The target is a bacterial pantoate–β-alanine ligase, an enzyme of pantothenate biosynthesis; the sequence used here may represent just one domain. The site is a set of β-strands and neighbouring loops, with exposed nonpolar side chains set among charged ones. The binder is a helical miniprotein of 74 residues.

Target sequence: MSSRNVYLSPEQRAQSTVLYRALQRAKALVESGERDARKIIAEMQQLIATASEAKIDYIEIVSTKDLQPIERLDGQVLIALAVYFGKARLIDNIILEISGAHVREIAALP

Starting binder sequence: QSAEERAFRVFSRYFRRALRRLRRYRRRGSEDYERVKEEFKRAAEILYDFLSRQFGGEAAEELLELYEEFLEAV

Here is the predicted structure of the unmutated complex.
Amino acid sequence: MSSRNVYLSPEQRAQSTVLYRALQRAKALVESGERDARKIIAEMQQLIATASEAKIDYIEIVSTKDLQPIERLDGQVLIALAVYFGKARLIDNIILEISGAHVREIAALP
Amino acid sequence: QSAEERAFRVFSRYFRRALRRLRRYRRRGSEDYERVKEEFKRAAEILYDFLSRQFGGEAAEELLELYEEFLEAV
Repeated sequence: MSSRNVYLSPEQRAQSTVLYRALQRAKALVESGERDARKIIAEMQQLIATASEAKIDYIEIVSTKDLQPIERLDGQVLIALAVYFGKARLIDNIILEISGAHVREIAALP
Repeated sequence: QSAEERAFRVFSRYFRRALRRLRRYRRRGSEDYERVKEEFKRAAEILYDFLSRQFGGEAAEELLELYEEFLEAV
């Protein structure tokens, strides 16, 4: 029998949407004008804290140029997180391209 | 060029740059060396997670070997 994936319990599966929701919250903050990475990460942390079984491995906002933390979002940034539910490690990410007031989500690193 | 080949190329490019930067910090005897090294290790994890999610499957398994080689090299 092949092991396809580490299974989530029904409760963990229901909570696992919190990764997507945290990224959408981050995107909405940037669209509203927020550029402070620390504030955006804090909002994501607060949302993930509502999932009682979630244990954060990391939440980071980095420049796609060098994958180093960025304090103030500009240019192309990768917002990424990894979260444990028991032994299962789930990951999700988005890339935002920021030019002044304009923000759009893109799919790939250049 | 396959998706796996693109993923390997991207991963290798970032890590070649990281190793060069770390060598400069090391030569300077900077007290920041260990902090910068840990920052690049986190960057490697983030890139691995991103590429493995984007390309999935077999590419993720092959990328793991390269990622582990990088961690040993730093």

All structures and outcomes here come from computational prediction, not from laboratory measurement. Each candidate is made from, and compared with, the best design so far, called the parent sequence. Substitutions are always in the binder.

## Candidate 1: position 52

Alanine goes in place of Ser52, a second-helix residue that only grazes the target's Ile91. The result is likely on par with the parent sequence, which is retained. Ala52 makes no lasting contact with the target, so the serine hydroxyl appears to contribute little.

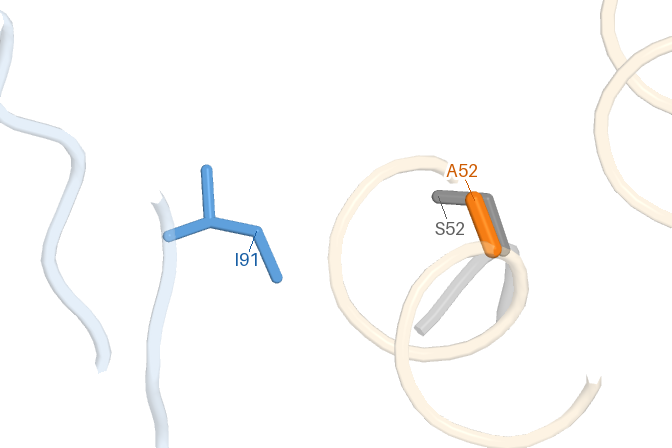
Alanine in place of Ser52 near the target's Ile91, with the old side chain gray, the new one orange and target residues blue. The close-ups each come from a single predicted structure, whose polar contacts are dashed; a bond that most other predictions lack is treated as absent in the text.

## Candidate 2: positions 10 and 14

The first helix receives lysine in place of Val10 and methionine in place of Tyr14. Val10 brushes the target's Leu109, while Tyr14 hydrogen-bonds to the backbone of its Thr64 and lies against Asp66 and Leu67. Together, the changes leave predicted affinity essentially unaltered, and the parent sequence stays. Lys10 skims the target's Thr64 and Pro110, and Met14 covers Lys65, Asp66 and Leu67. Nonpolar contact with this loop may compensate for the missing hydrogen bond.

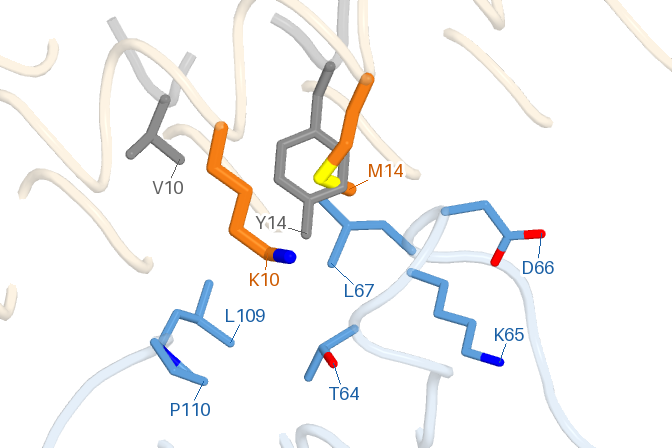
Methionine in place of Tyr14 and lysine in place of Val10, with target residues Thr64 to Leu67, Leu109 and Pro110.

## Candidate 3: positions 14 and 43

Arginine in place of Tyr14 is paired with phenylalanine in place of Ala43, in the second helix. Both original residues touch the target's Leu67. This variant is predicted to bind less strongly and is set aside. Phe43 still meets Leu67, but Arg14 leaves it to lie along the target's Lys65, hydrogen-bonding to that backbone. Either reduced cover of Leu67 or added bulk at position 43 could be responsible.

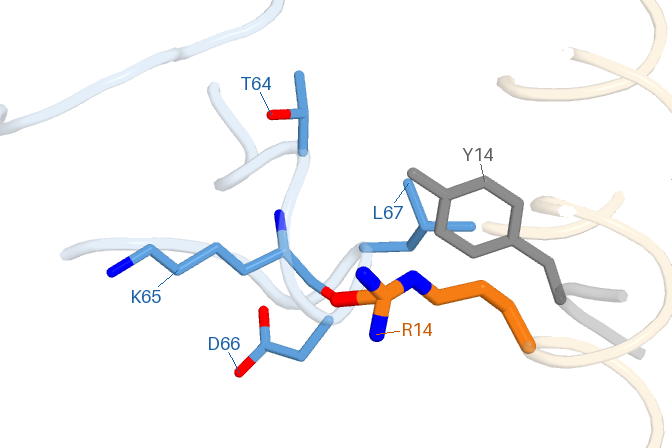
Arginine in place of Tyr14, with target residues Thr64 to Leu67.

## Candidate 4: positions 14 and 45

Glutamine goes in place of the loop-contacting Tyr14, and arginine in place of Glu45. In the second helix, Glu45 rests on the target's Tyr58 and forms a salt bridge with Arg89, though it also lies near the like-charged Asp57. The binder's modelled hold on the target is weaker, so neither substitution is kept. Arg45 pairs with Asp57 instead of Arg89, and Gln14 scarcely reaches the loop. The new salt bridge apparently cannot cover the combined losses.

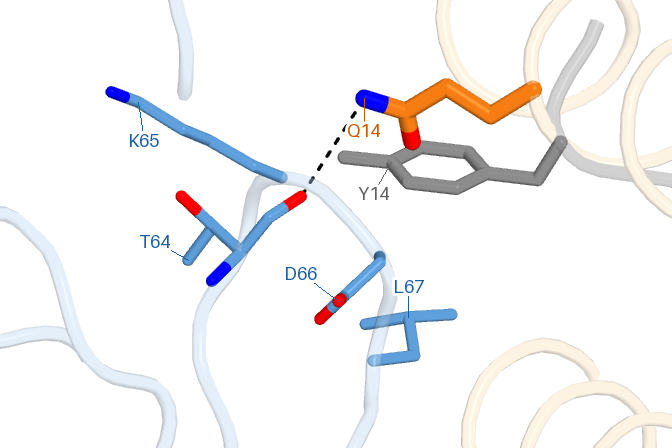
Glutamine in place of Tyr14, with target residues Thr64 to Leu67.

## Candidate 5: position 45

Phenylalanine goes in place of Glu45, removing the charge that sits between the target's Asp57 and Arg89, beside Tyr58. With this substitution, predicted affinity falls sharply, and the parent sequence stands. The complex cannot be modelled reliably, so the new contacts are unknown. Phenylalanine, like arginine before it, cannot form a salt bridge with Arg89, which suggests that this pairing matters.

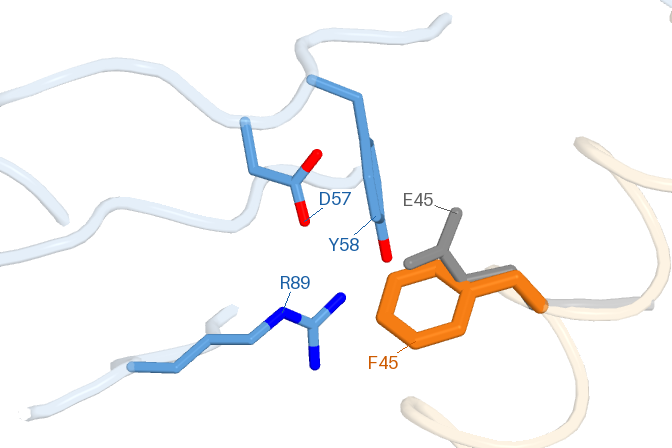
Phenylalanine in place of Glu45, laid onto the parent sequence's pose, with the target's Asp57, Tyr58 and Arg89.

## Candidate 6: position 11

Alanine goes in place of Phe11, a first-helix residue with no consistent target contact in the parent sequence. The result is likely a better binder and becomes the new parent sequence. Ala11 does not engage the target either, so contacts do not explain the gain. Removing the ring may let the helices settle differently.

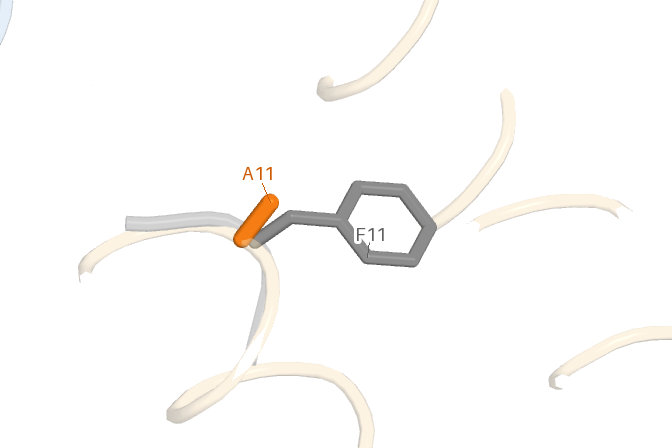
Alanine in place of Phe11, with no target residue close enough to be drawn.

## Candidate 7: position 50

Leucine goes in place of Phe50, whose ring extends from the second helix to the target's Leu78, Asn93, Ile95, Ala108 and Leu109. The change greatly decreases computed affinity and is discarded. Leu50 reaches only Leu78 and Leu109. Hydrophobicity alone seems insufficient: this largely nonpolar patch probably needs the length and flat face of an aromatic ring.

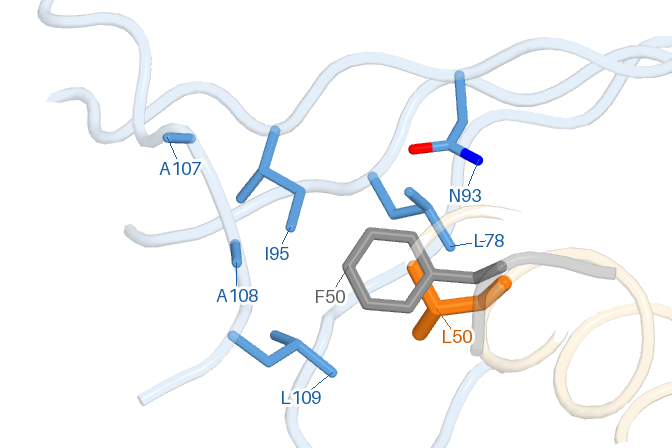
Leucine in place of Phe50, with the target's Leu78, Asn93, Ile95 and Ala107 to Leu109.

## Candidate 8: position 64

Glutamine goes in place of the binder's Leu64, which glances off the target's Arg4 from the third helix. The variant probably binds about as strongly, and the parent sequence is unchanged. Gln64 has no persistent target contact, so the leucine's light touch seems dispensable.

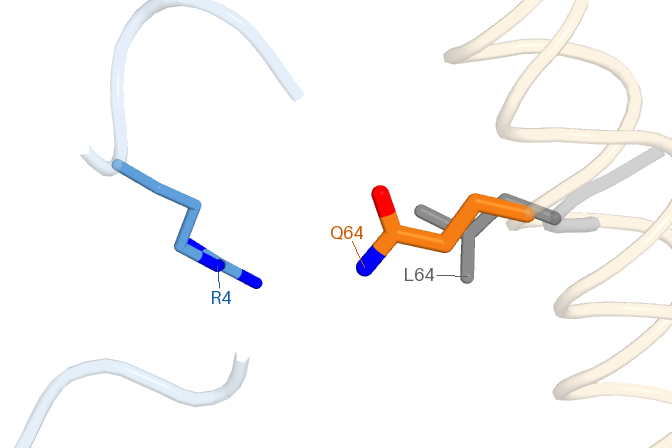
Glutamine in place of the binder's Leu64, with the target's Arg4.

## Candidate 9: position 42

Isoleucine goes in place of Arg42, a second-helix residue that forms salt bridges with the target's Asp57 and Glu60 and leans on Tyr58. The predicted hold on the target is weaker, and the substitution is dropped. Ile42 loses all these contacts. A short, uncharged side chain presumably lacks both the reach and the charge that this acidic patch favors.

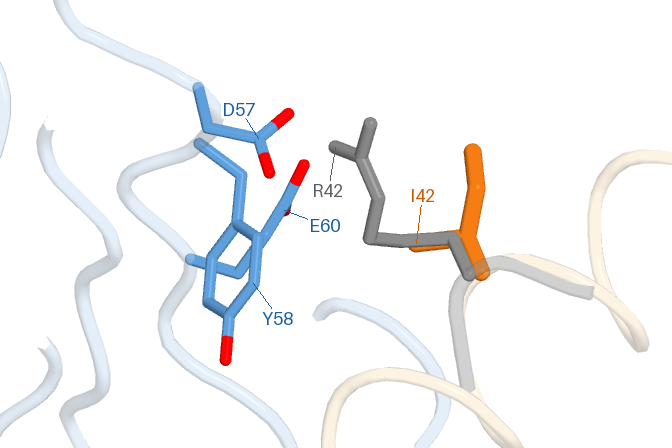
Isoleucine in place of Arg42, with the target's Asp57, Tyr58 and Glu60.

## Candidate 10: positions 39 and 53

The second helix takes threonine in place of Glu39 and glycine in place of Arg53. Glu39 just reaches the target's Gln68. Arg53 lies along its Ile91 and Asp92, hydrogen-bonding to the backbone of the former and forming a salt bridge with the latter. With both substitutions introduced, predicted affinity holds steady, and the parent sequence remains. Gly53 gives up the arginine's contacts, while Thr39 hydrogen-bonds to Gln68. Either the gain offsets the loss, or Arg53 contributes less than its contacts suggest.

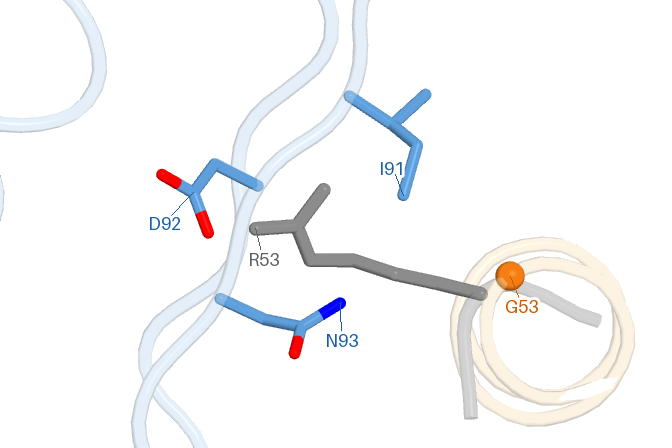
Glycine in place of Arg53, with the target's Ile91, Asp92 and Asn93.

## Candidate 11: positions 10 and 50

Tyrosine goes in place of both Val10, now grazing the target's Pro110, and Phe50, on the patch around its Ile95. The result is likely level with the parent sequence and is not adopted. Tyr10 hydrogen-bonds to the target's Thr64 backbone and contacts Leu67 and Leu109. Tyr50 keeps Ile95 and Leu109 and hydrogen-bonds to the Leu109 backbone, but loses Leu78, Asn93 and Ala108. These gains and losses may cancel.

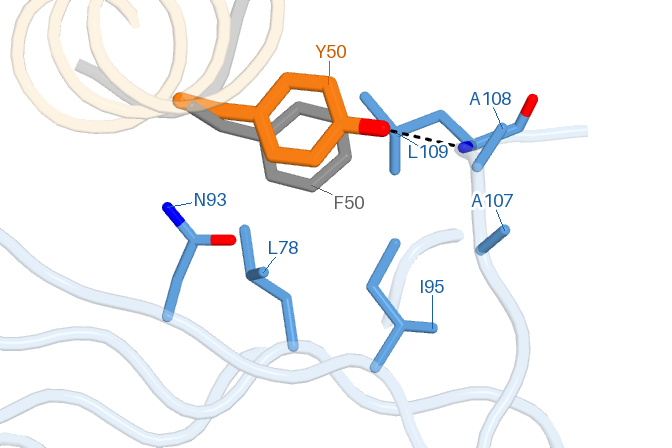
Tyrosine in place of Phe50, with the target's Leu78, Asn93, Ile95 and Ala107 to Leu109.

## Candidate 12: position 48

Glutamine goes in place of Tyr48, a second-helix residue in marginal contact with the target's Arg4. The change decreases predicted affinity and is not carried forward. Gln48 stays clear of the target, but so small a loss of contact hardly explains the outcome. The ring may help support the binder's own fold.

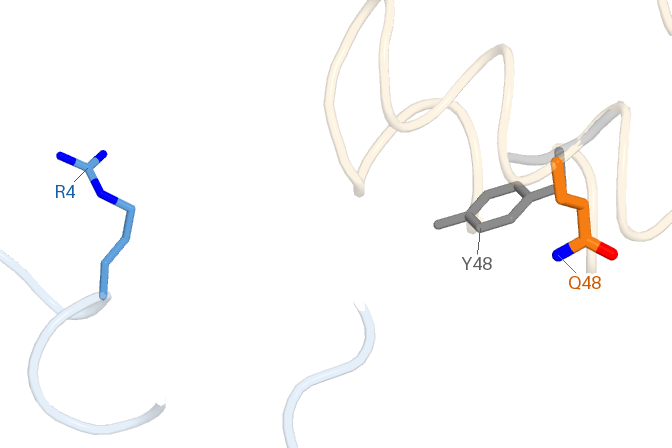
Glutamine in place of Tyr48, with the target's Arg4.

## Candidate 13: position 43

Valine goes in place of Ala43, whose methyl group sits against the target's Leu67. The variant is expected to bind far less strongly, so alanine stays. Val43 still touches Leu67, and contacts alone do not account for the drop. Size cannot be the whole story, since the candidate carrying phenylalanine here suffers less. Valine branches next to the backbone, which may suit a closely seated helix especially badly.

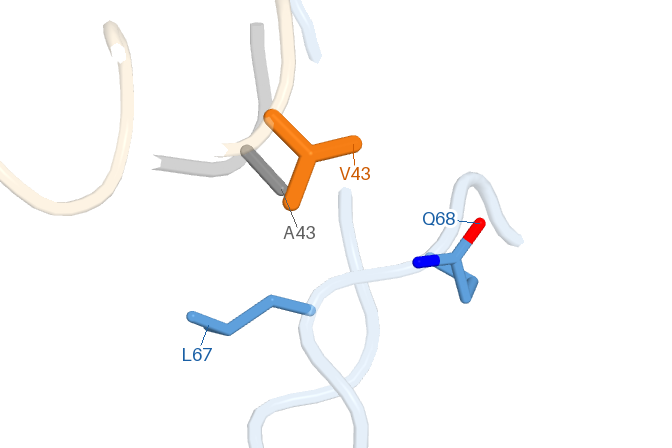
Valine in place of Ala43, with the target's Leu67 and Gln68.

## Candidate 14: position 46

Tyrosine goes in place of Ile46, which rests on the target's Tyr58 and Glu60 from the middle of the second helix. The computed hold on the target is much weaker, and the parent sequence is kept. No dependable arrangement of the complex emerges. The long, rigid ring probably cannot fit where isoleucine lies against the strand.

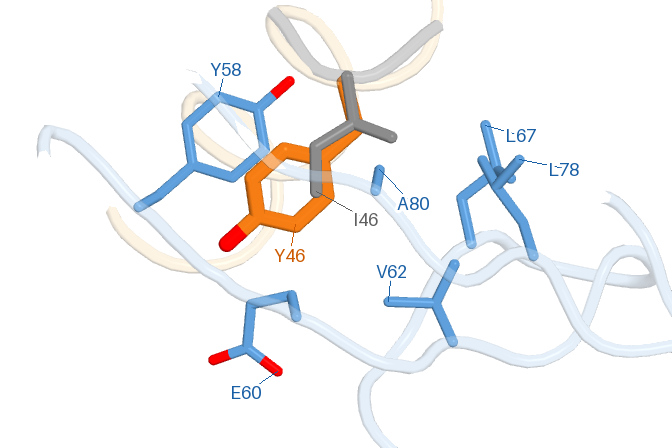
Tyrosine in place of Ile46, with the target's Tyr58, Glu60, Val62, Leu67, Leu78 and Ala80.

## Candidate 15: positions 10 and 39

Tyrosine in place of Val10 is combined with alanine in place of Glu39. The original residues only brush the target, at Pro110 and Gln68 respectively. With these substitutions, predicted affinity rises, and the candidate becomes the parent sequence. Tyr10 hydrogen-bonds to the target's Thr64 backbone and rests on Leu109, while Ala39 remains in faint contact with Gln68. The binder's Tyr14 also gains a hydrogen bond to the target's Asp66 backbone. Firmer attachment to this loop is a plausible cause, but neither substitution is tested alone, and the earlier pairing of Tyr10 with Tyr50 brings no gain.

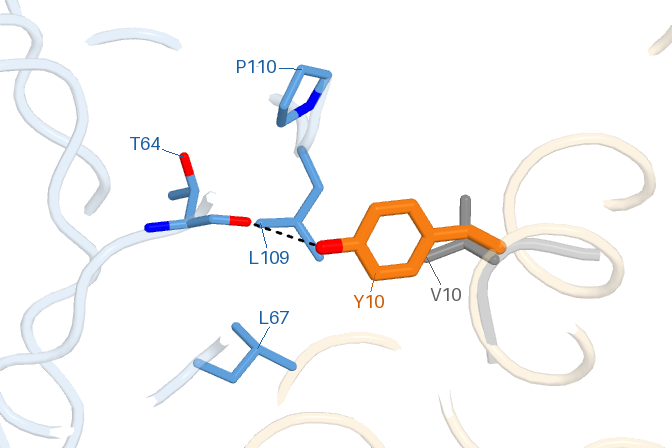
Tyrosine in place of Val10, with the target's Thr64, Leu67, Leu109 and Pro110.

## Candidate 16: position 50

Tyrosine goes in place of Phe50, which in this parent sequence touches the target's Leu78, Asn93, Ile95 and Leu109. The variant is likely an equally good binder, and phenylalanine is retained. Tyr50 preserves these contacts and hydrogen-bonds to the Leu109 backbone, while the binder's Gln54 loses its bond to the target's Ala107 backbone. The ring seems to be what matters, with the hydroxyl offering no net benefit.

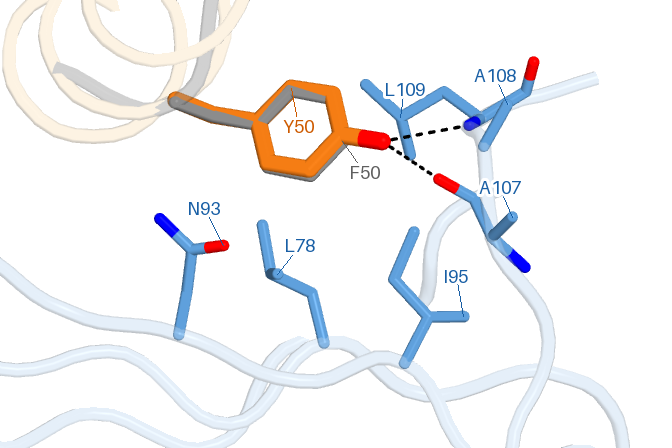
Tyrosine in place of Phe50, with the target's Leu78, Asn93, Ile95 and Ala107 to Leu109.

## Candidate 17: positions 49 and 54

The second helix receives glutamate in place of Asp49 and aspartate in place of Gln54. Asp49 hydrogen-bonds to the target's Tyr58, forms a salt bridge with Arg89 and touches Ile91; Gln54 hydrogen-bonds to its Ala107 backbone. The pair markedly decreases predicted affinity and is rejected. The binder's placement is too uncertain to assign contacts. Glutamate may be too long for the aspartate's polar network, and aspartate cannot donate a hydrogen bond as glutamine can; either could be the cause.

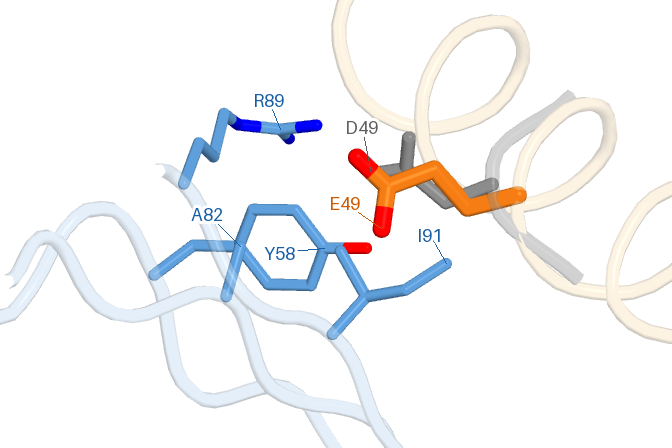
Glutamate in place of Asp49, laid onto the parent sequence's pose, with the target's Tyr58, Ala82, Arg89 and Ile91.

## What the target asks of a binder

The best design is candidate 15, with tyrosine in place of Val10 and alanine in place of both Phe11 and Glu39. Its interface is modelled with confidence, and it is predicted to bind more strongly than the starting design.

Final binder sequence: QSAEERAFRYASRYFRRALRRLRRYRRRGSEDYERVKEAFKRAAEILYDFLSRQFGGEAAEELLELYEEFLEAV

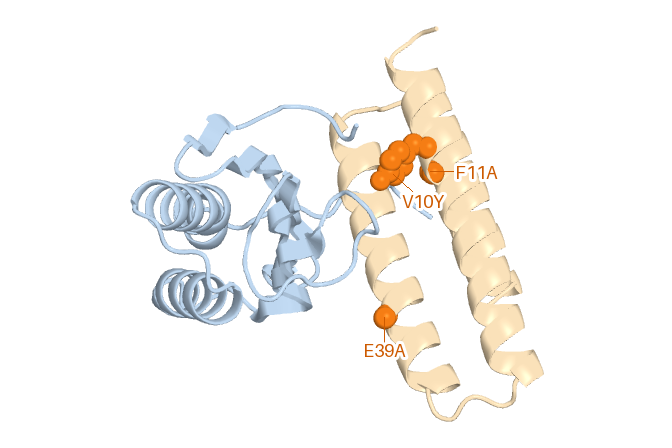
The whole final complex, with the target pale blue, the binder pale orange and side chains that differ from the start as orange spheres.

The predictions favor a second helix that fits the target closely. Binder position 50 needs an aromatic ring, phenylalanine or tyrosine, over the target's Leu78, Ile95 and Leu109. Position 46 suits isoleucine against the target's Tyr58, and position 43 suits alanine against its Leu67. Around these, the favored charges complement the target's: Arg42 faces its Glu60, while Glu45 and Asp49 face its Arg89. The evidence for Asp49, as for Gln54, comes only from a paired substitution.

On the first helix, the predictions favor alanine at position 11 and, more tentatively, tyrosine at 10 and tyrosine or methionine at 14 against the target's loop from Thr64 to Leu67. Binder positions 52 and 64 appear tolerant, and Arg53 can be given up, at least alongside Thr39.

The changes to avoid, on these predictions, are leucine at binder position 50, tyrosine at 46, valine at 43, glutamine at 48, and any that remove the complementary charge at 42 or 45.